Designing a minibinder against a Halohasta DUF7344 protein

Let us begin with a histidine, the middle one of three in a row on a helix of our target, a DUF7344 domain-containing protein from Halohasta. Its ring offers both a flat surface to lie against and nitrogens for hydrogen bonding. Every structure and outcome here is computed, and none is measured in an experiment.

The target sequence is: MSNSHPPTQTDASTLLTDTIRRRICSILTDPDPPVSERDLAGELAARCLDTPANEITPDQRQQQLIQLHHHQLPKLADYGLVTYDQSMRTVSITDAGREALAAVSDGQQNPRAAVTVTN

Our starting binder, 65 residues long, is: PLTEDELFDKGMDEMDKIFNEKKAEYKELLAGEDVADSDIYDITYNANQPEYKKLIAEFVAALNA

Predicted structure:
């Protein structure tokens, strides 16, 4: 179904097909904004390692913090899905980010079931 | 003695310094290439993995000192 509406929504949803970026946005929907980058790093590490947040080691948090600070958050902010204040080291999800996450989350009802993890 | 939070902040400042130096190097090296600015950012992040591992190890050592 081709429409003349802006392509920004489609591009934003494509960005969240990445598991890490989807987890980042999911974490940001629960707490009151703005969320500290350090807290986000700990929660992301917990989700990625399937480990309680209070058991995340300093090096595990630092690994996620590097990825957020130098890679994922700048990318998400560039597409308008989050507001990333690098000087204050805080992050807030935008309305566009919430909409993009909801669109990808519809995927569990989506017949994407033909796409399986084979590798 | 520095707290865990102060060591995190110091570690981040050091990582920013290293990242920005490498990004400037790649931006100059790839100036004649058809490479978008956002791709230089991705390339720099991926190339910095050895430095990130060193910084993390130093950070953990400082916490345990």
């Amino acid at each position: 179904m081709s429409n003349s509406h802006p392509p920004t929504q489609t591009d934003a949803s494509t960005l969240l097909t990445d598991t890490i970026r989807r987890r980042i946005c999911s974490i940001l929907t629960d707490p009151d904004p703005p969320v500290s980058e350090r807290d986000l790093a700990g929660e992301l590490a917990a989700r990625c390692l399937d480990t309680p947040a209070n058991e995340i080691t300093p090096d595990q948090r630092q690994q996620q913090l590097i990825q957020l600070h130098h890679h994922q958050l700048p990318k998400l902010a560039d597409y308008g899905l989050v507001t990333y204040d690098q000087s204050m080291r805080t992050v807030s999800i935008t309305d566009a980010g919430r909409e993009a996450l909801a669109a990808v989350s519809d995927g569990q009802q989506n017949p994407r079931a033909a796409v399986t993890v084979t590798n | 003695p520095l707290t865990e939070d102060e060591l995190f902040d110091k570690g981040m400042d050091e990582m920013d310094k290293i990242f920005n130096e490498k990004k400037a190097e790649y931006k100059e090296l790839l100036a004649g290439e058809d490479v978008a600015d956002s791709d230089i950012y991705d390339i720099t992040y991926n190339a910095n993995q050895p430095e990130y591992k060193k910084l993390i190890a130093e950070f953990v050592a400082a916490l345990n000192a």

That histidine is the target's His70. The site also runs along the helix from Pro58 and takes in Arg38 and Arg89, and the binder meets it with two helices. Mutations are always in the binder, and each variant is compared with the baseline, the best design so far.

Variant 1. We change aspartate 9 to tryptophan and tyrosine 41 to histidine, and the predicted change in binding is a decrease. In the baseline, Asp9 forms salt bridges with the target's Arg38 and Arg89, while Tyr41 lies against its His70 and Pro74. The variant cannot be placed reliably. Losing the negative charge may matter, but we cannot separate the mutations.

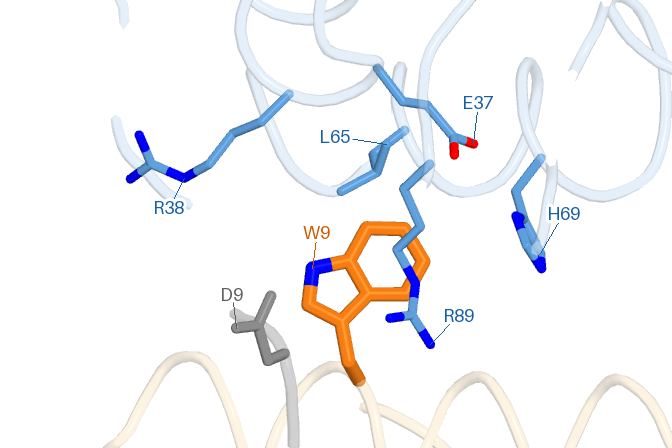
Aspartate 9 to tryptophan near target Arg38 and Arg89, with the old side chain gray, the new one orange and target residues blue. In every panel, a dashed line is a polar contact in that particular model; the description keeps to bonds found in a majority of the models.

Variant 2. According to the prediction, alanine 36 to serine with aspartate 42 to alanine makes the binder better at holding the target. Loop position 36 makes no lasting contact either way. Position 42 gives up a hydrogen bond to target His71 and a salt bridge to Lys75, while the binder's Asp16 gains a salt bridge to Arg89. The contacts do not clearly explain the gain. This becomes our baseline.

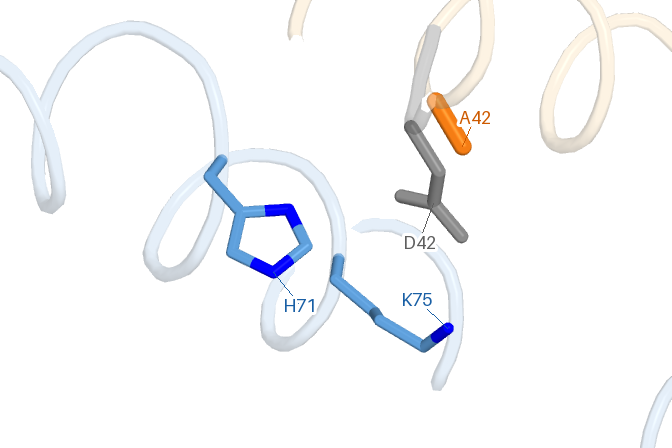
Aspartate 42 to alanine, with target His71 and Lys75.

Variant 3. After aspartate 9 to leucine and tyrosine 41 to serine, the predicted affinity is much lower. Leucine cannot pair with the target's arginines and finds no stable contact. Serine only grazes target His70, losing the tyrosine's contact with Pro74 and the hydrogen bond it makes to Gln86 in this baseline. Either loss could contribute.

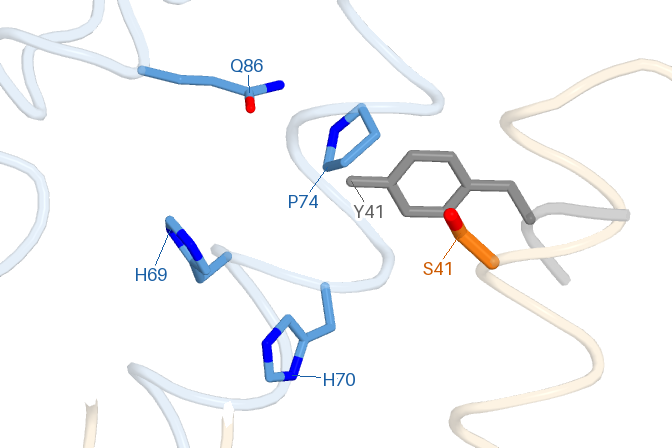
Tyrosine 41 to serine, with target His70, Pro74 and Gln86.

Variant 4. For aspartate 34 to serine and tyrosine 41 to tryptophan, the computed change in binding is a large decrease. No dependable complex emerges. Since Asp34 sits in a loop with no regular target contact, I suspect the larger ring fits poorly beside target His70 and Pro74, though an effect on the loop remains possible.

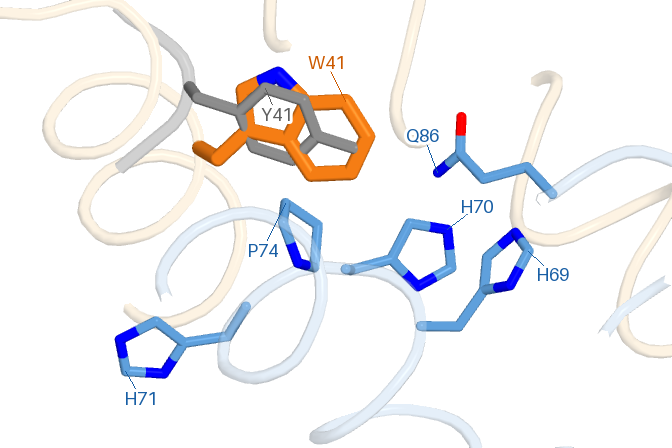
Tyrosine 41 to tryptophan, with target His70, His71, Pro74 and Gln86.

Variant 5. Glutamate 4 to glutamine with aspartate 13 to asparagine is predicted to leave the binder about as good at holding the target. Position 4 still touches target Pro58 but loses its salt bridge to Arg61. Position 13 trades its salt bridge with target Arg89 for a hydrogen bond, and the binder's Asp9 also loses its bridge to Arg89. Neutral amides seem adequate here, but we keep the baseline.

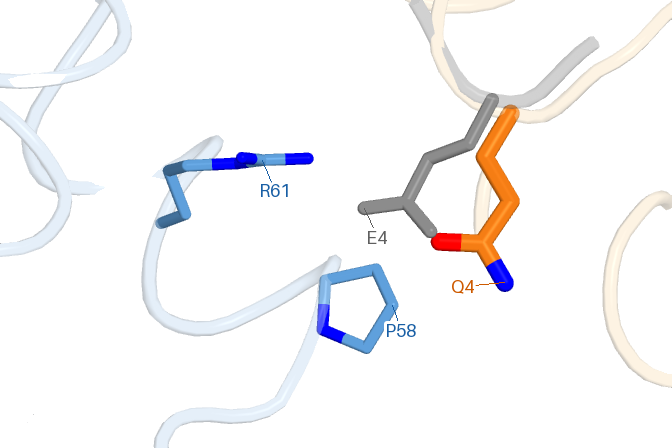
Glutamate 4 to glutamine, with target Pro58 and Arg61.

Variant 6. After tyrosine 45 to phenylalanine and phenylalanine 59 to leucine, the modelled affinity is far lower. The ring at 45 still meets target His70 and His71, and adds Ile66 and Gln67. Leucine at 59 keeps target Gln62 but lets go of Pro58 and Asp59. That suggests a need for a ring at 59, although the missing hydroxyl at 45 could also count.

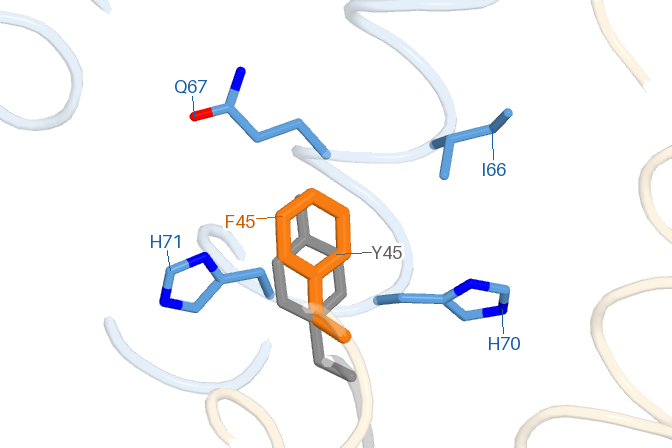
Tyrosine 45 to phenylalanine, with target Ile66, Gln67, His70 and His71.

Variant 7. With aspartate 9 to tyrosine and phenylalanine 59 to alanine, we get a large decrease in predicted binding. Tyr9 hydrogen bonds to target Glu37 and leans on Arg89, but the salt bridges are gone. Ala59 loses the ring's contacts with target Pro58, Asp59 and Gln62. The new contacts apparently cannot repay these losses.

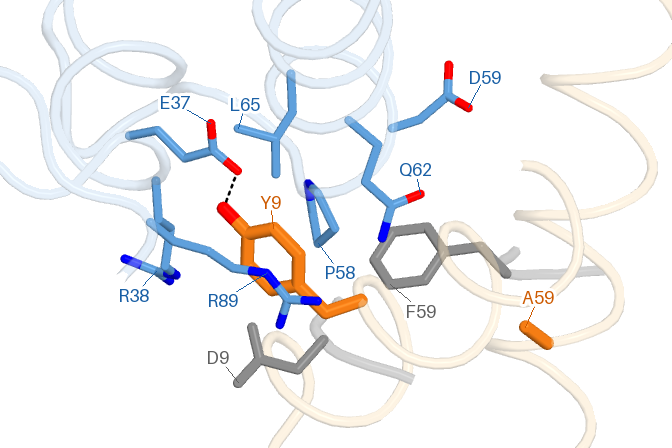
Aspartate 9 to tyrosine and phenylalanine 59 to alanine, with target Glu37, Arg38, Pro58, Gln62 and Arg89.

Variant 8. The prediction says that aspartate 13 to tryptophan with phenylalanine 19 to serine makes the binder much worse at holding the target. Asp13 pairs with target Arg89 in the baseline, and Phe19 covers His70. The variant has no trustworthy placement. Bulk beside the arginine and an uncovered histidine are both plausible causes.

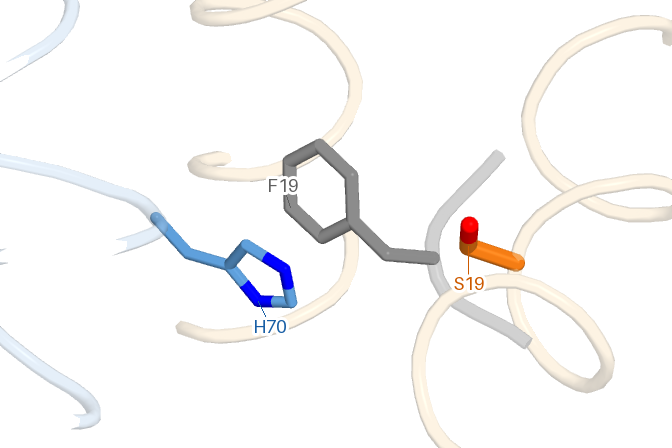
Phenylalanine 19 to serine beside target His70, with the variant laid onto the earlier design's pose.

Variant 9. After tyrosine 41 to serine and phenylalanine 59 to tyrosine, the expected affinity is about the same. Ser41 again just brushes target His70. Tyr59 stays against target Gln62 and hydrogen bonds to Arg61, while leaving Pro58 and Asp59, and the binder's Glu4 loses its bridge to Arg61. So either serine at 41 costs little, pointing to Leu9 as the trouble in variant 3, or Tyr59 compensates. The baseline stands.

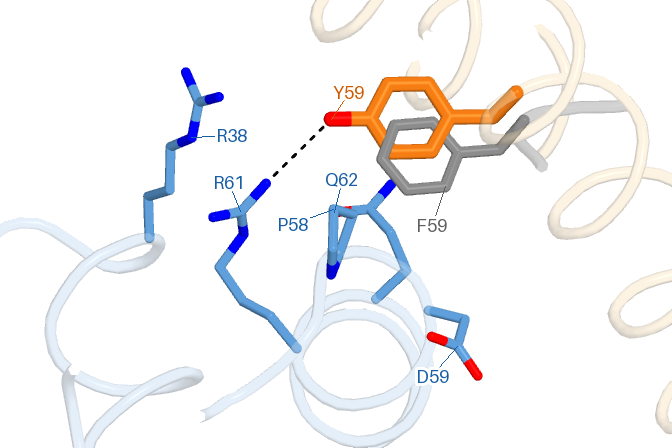
Phenylalanine 59 to tyrosine, with target Pro58, Asp59, Arg61 and Gln62.

Variant 10. For aspartate 16 to glutamate and isoleucine 56 to valine, predicted binding drops sharply. In the baseline, Asp16 hydrogen bonds to target His69 and His70 and pairs with Arg89, while Ile56 rests against Gln63 and Ile66. Each side chain changes by just one carbon, yet no convincing complex is found. At least one position probably needs an exact length.

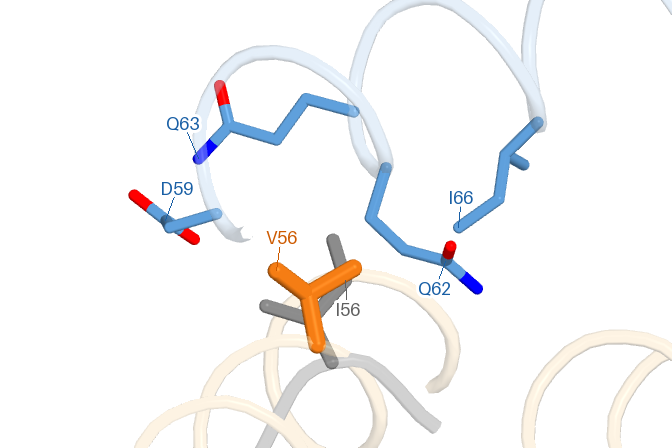
Isoleucine 56 to valine, with target Asp59, Gln62, Gln63 and Ile66.

Variant 11. According to the prediction, methionine 15 to threonine with aspartate 34 to alanine makes the binder worse at holding the target. Position 15 exchanges contact with target His70 for Ile66, and position 34 stays out of the interface. Threonine is shorter and less suited to a helix, which may explain the decline.

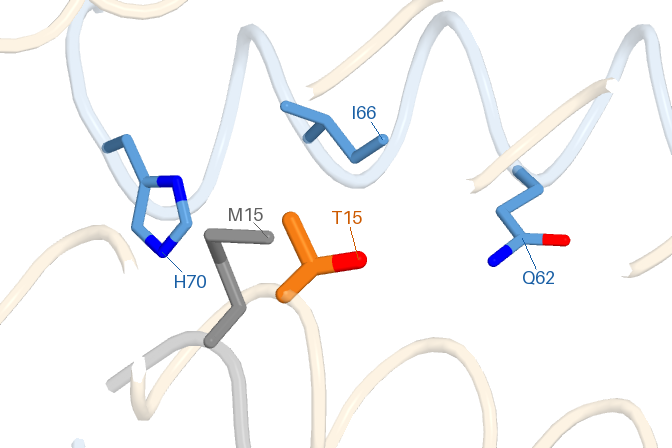
Methionine 15 to threonine, with target Gln62, Ile66 and His70.

Variant 12. After methionine 15 to tyrosine and phenylalanine 59 to tyrosine, the predicted affinity is much higher. Position 15 leaves target His70, lays its ring against Ile66 and hydrogen bonds to Gln62. Tyr59 again touches target Gln62 and bonds to Arg61. Thr15 also reached Ile66, so the attraction is probably a large ring with a polar tip on this partly polar surface. Neither mutation is tested alone, and both pass into the new baseline.

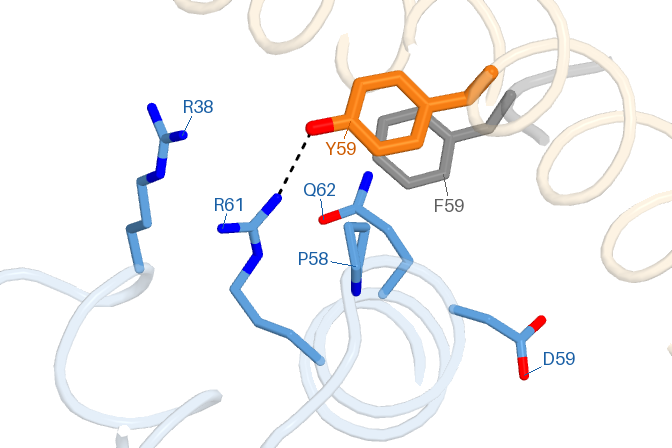
Phenylalanine 59 to tyrosine, with target Arg38, Pro58, Arg61 and Gln62.

Variant 13. For threonine 3 to serine and valine 35 to leucine, the computed change in binding is essentially none. Both are conservative swaps in loops, without lasting target contact before or after. We keep the baseline.

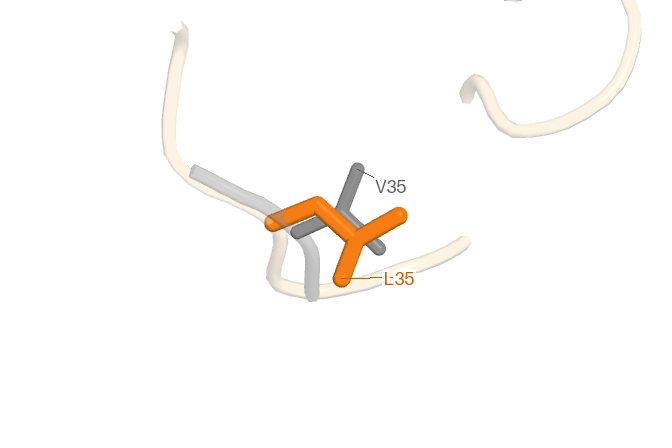
Valine 35 to leucine, with no target residue close enough to be drawn.

Variant 14. Phenylalanine 8 to glutamate with tyrosine 41 to histidine is predicted to make the binder far worse at holding the target. Phe8 nestles among target Arg38, Arg61, Gln62 and Leu65. Glutamate forms salt bridges to both arginines but loses Gln62. His41 keeps target His70 and Pro74 and adds a hydrogen bond to the His70 backbone. Perhaps the new bonds cannot repay stripping water from a charge and losing a hydrophobic ring, though His41 may share the blame.

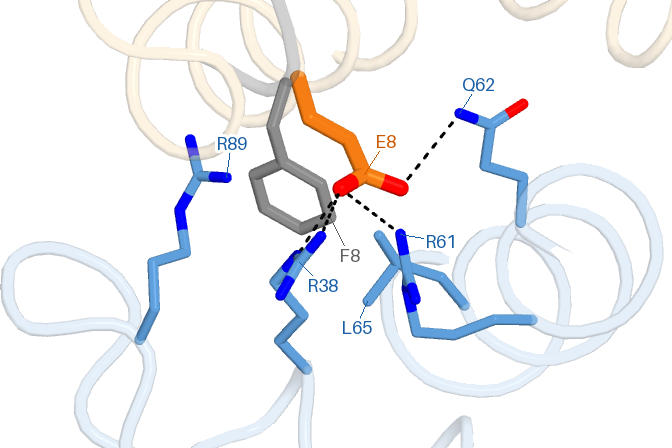
Phenylalanine 8 to glutamate, with target Arg38, Arg61, Gln62 and Leu65.

Variant 15. After methionine 12 to alanine and aspartate 16 to serine, the modelled affinity is much lower. Met12 spans target Leu65, His69 and Arg89 in the baseline, and Asp16 bonds to His69 and His70. The variant cannot be positioned with confidence, plausibly because the shorter side chains fail to reach these partners.

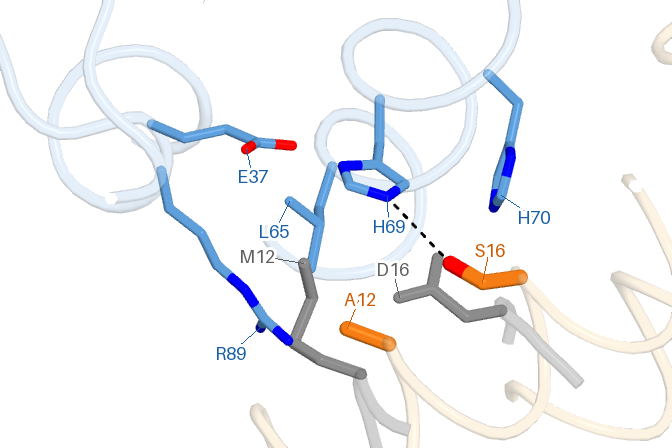
Methionine 12 to alanine and aspartate 16 to serine, with target Leu65, His69, His70 and Arg89.

Variant 16. With aspartate 13 to arginine and valine 60 to phenylalanine, predicted binding falls steeply. Arg13 loses the salt bridge to target Arg89 and may repel it. Phe60 extends beyond target Asp59 to Pro58 and Gln62, but the binder's Tyr59 loses Arg61 and Gln62, suggesting crowding.

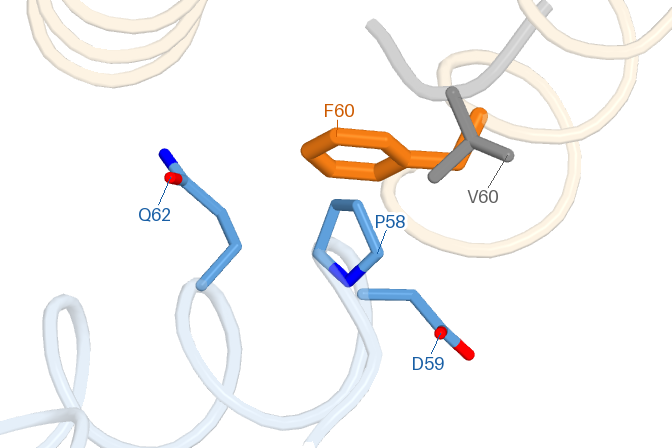
Valine 60 to phenylalanine, with target Pro58, Asp59 and Gln62.

The best design overall is variant 12, with a confidently modelled interface and far better predicted binding than the start. It carries alanine 36 to serine, aspartate 42 to alanine, methionine 15 to tyrosine and phenylalanine 59 to tyrosine.

Its sequence is: PLTEDELFDKGMDEYDKIFNEKKAEYKELLAGEDVSDSDIYAITYNANQPEYKKLIAEYVAALNA

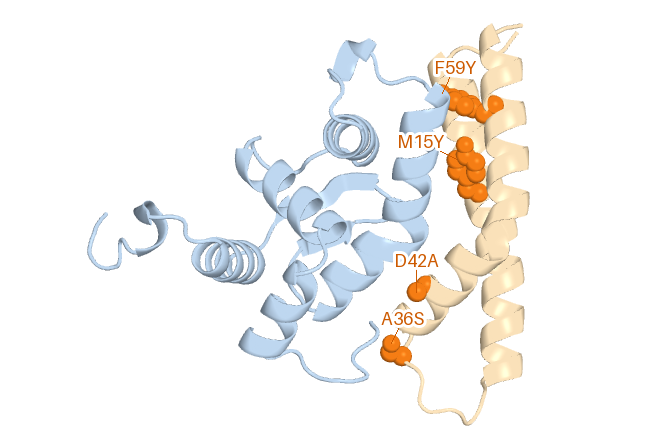
The final complex, with the target pale blue, the binder pale orange and side chains that differ from the start as orange spheres.

So what does this target want? Bearing in mind that mutations come in pairs, the predictions favor aromatic and hydrophobic side chains along its helix. Binder tyrosines at 15 and 59 combine ring contact with hydrogen bonds to target Gln62 and Arg61. The binder's Phe8 and Met12 cover target Leu65, its Ile56 meets Ile66, and its Phe19, Tyr41, Tyr45 and Tyr52 gather around His70 and His71.

For polar contacts, the predictions favor binder aspartates at 16, facing target His69 and His70, and at 9, facing the arginines. Position 13 seems to accept aspartate or asparagine, and the acids at 4 and 42 appear dispensable.

They argue against shrinking binder positions 12, 15 or 59, against extra bulk at 13 or 60, against tryptophan at 41, and against exchanging the ring at 8 for a charge, even when that adds salt bridges.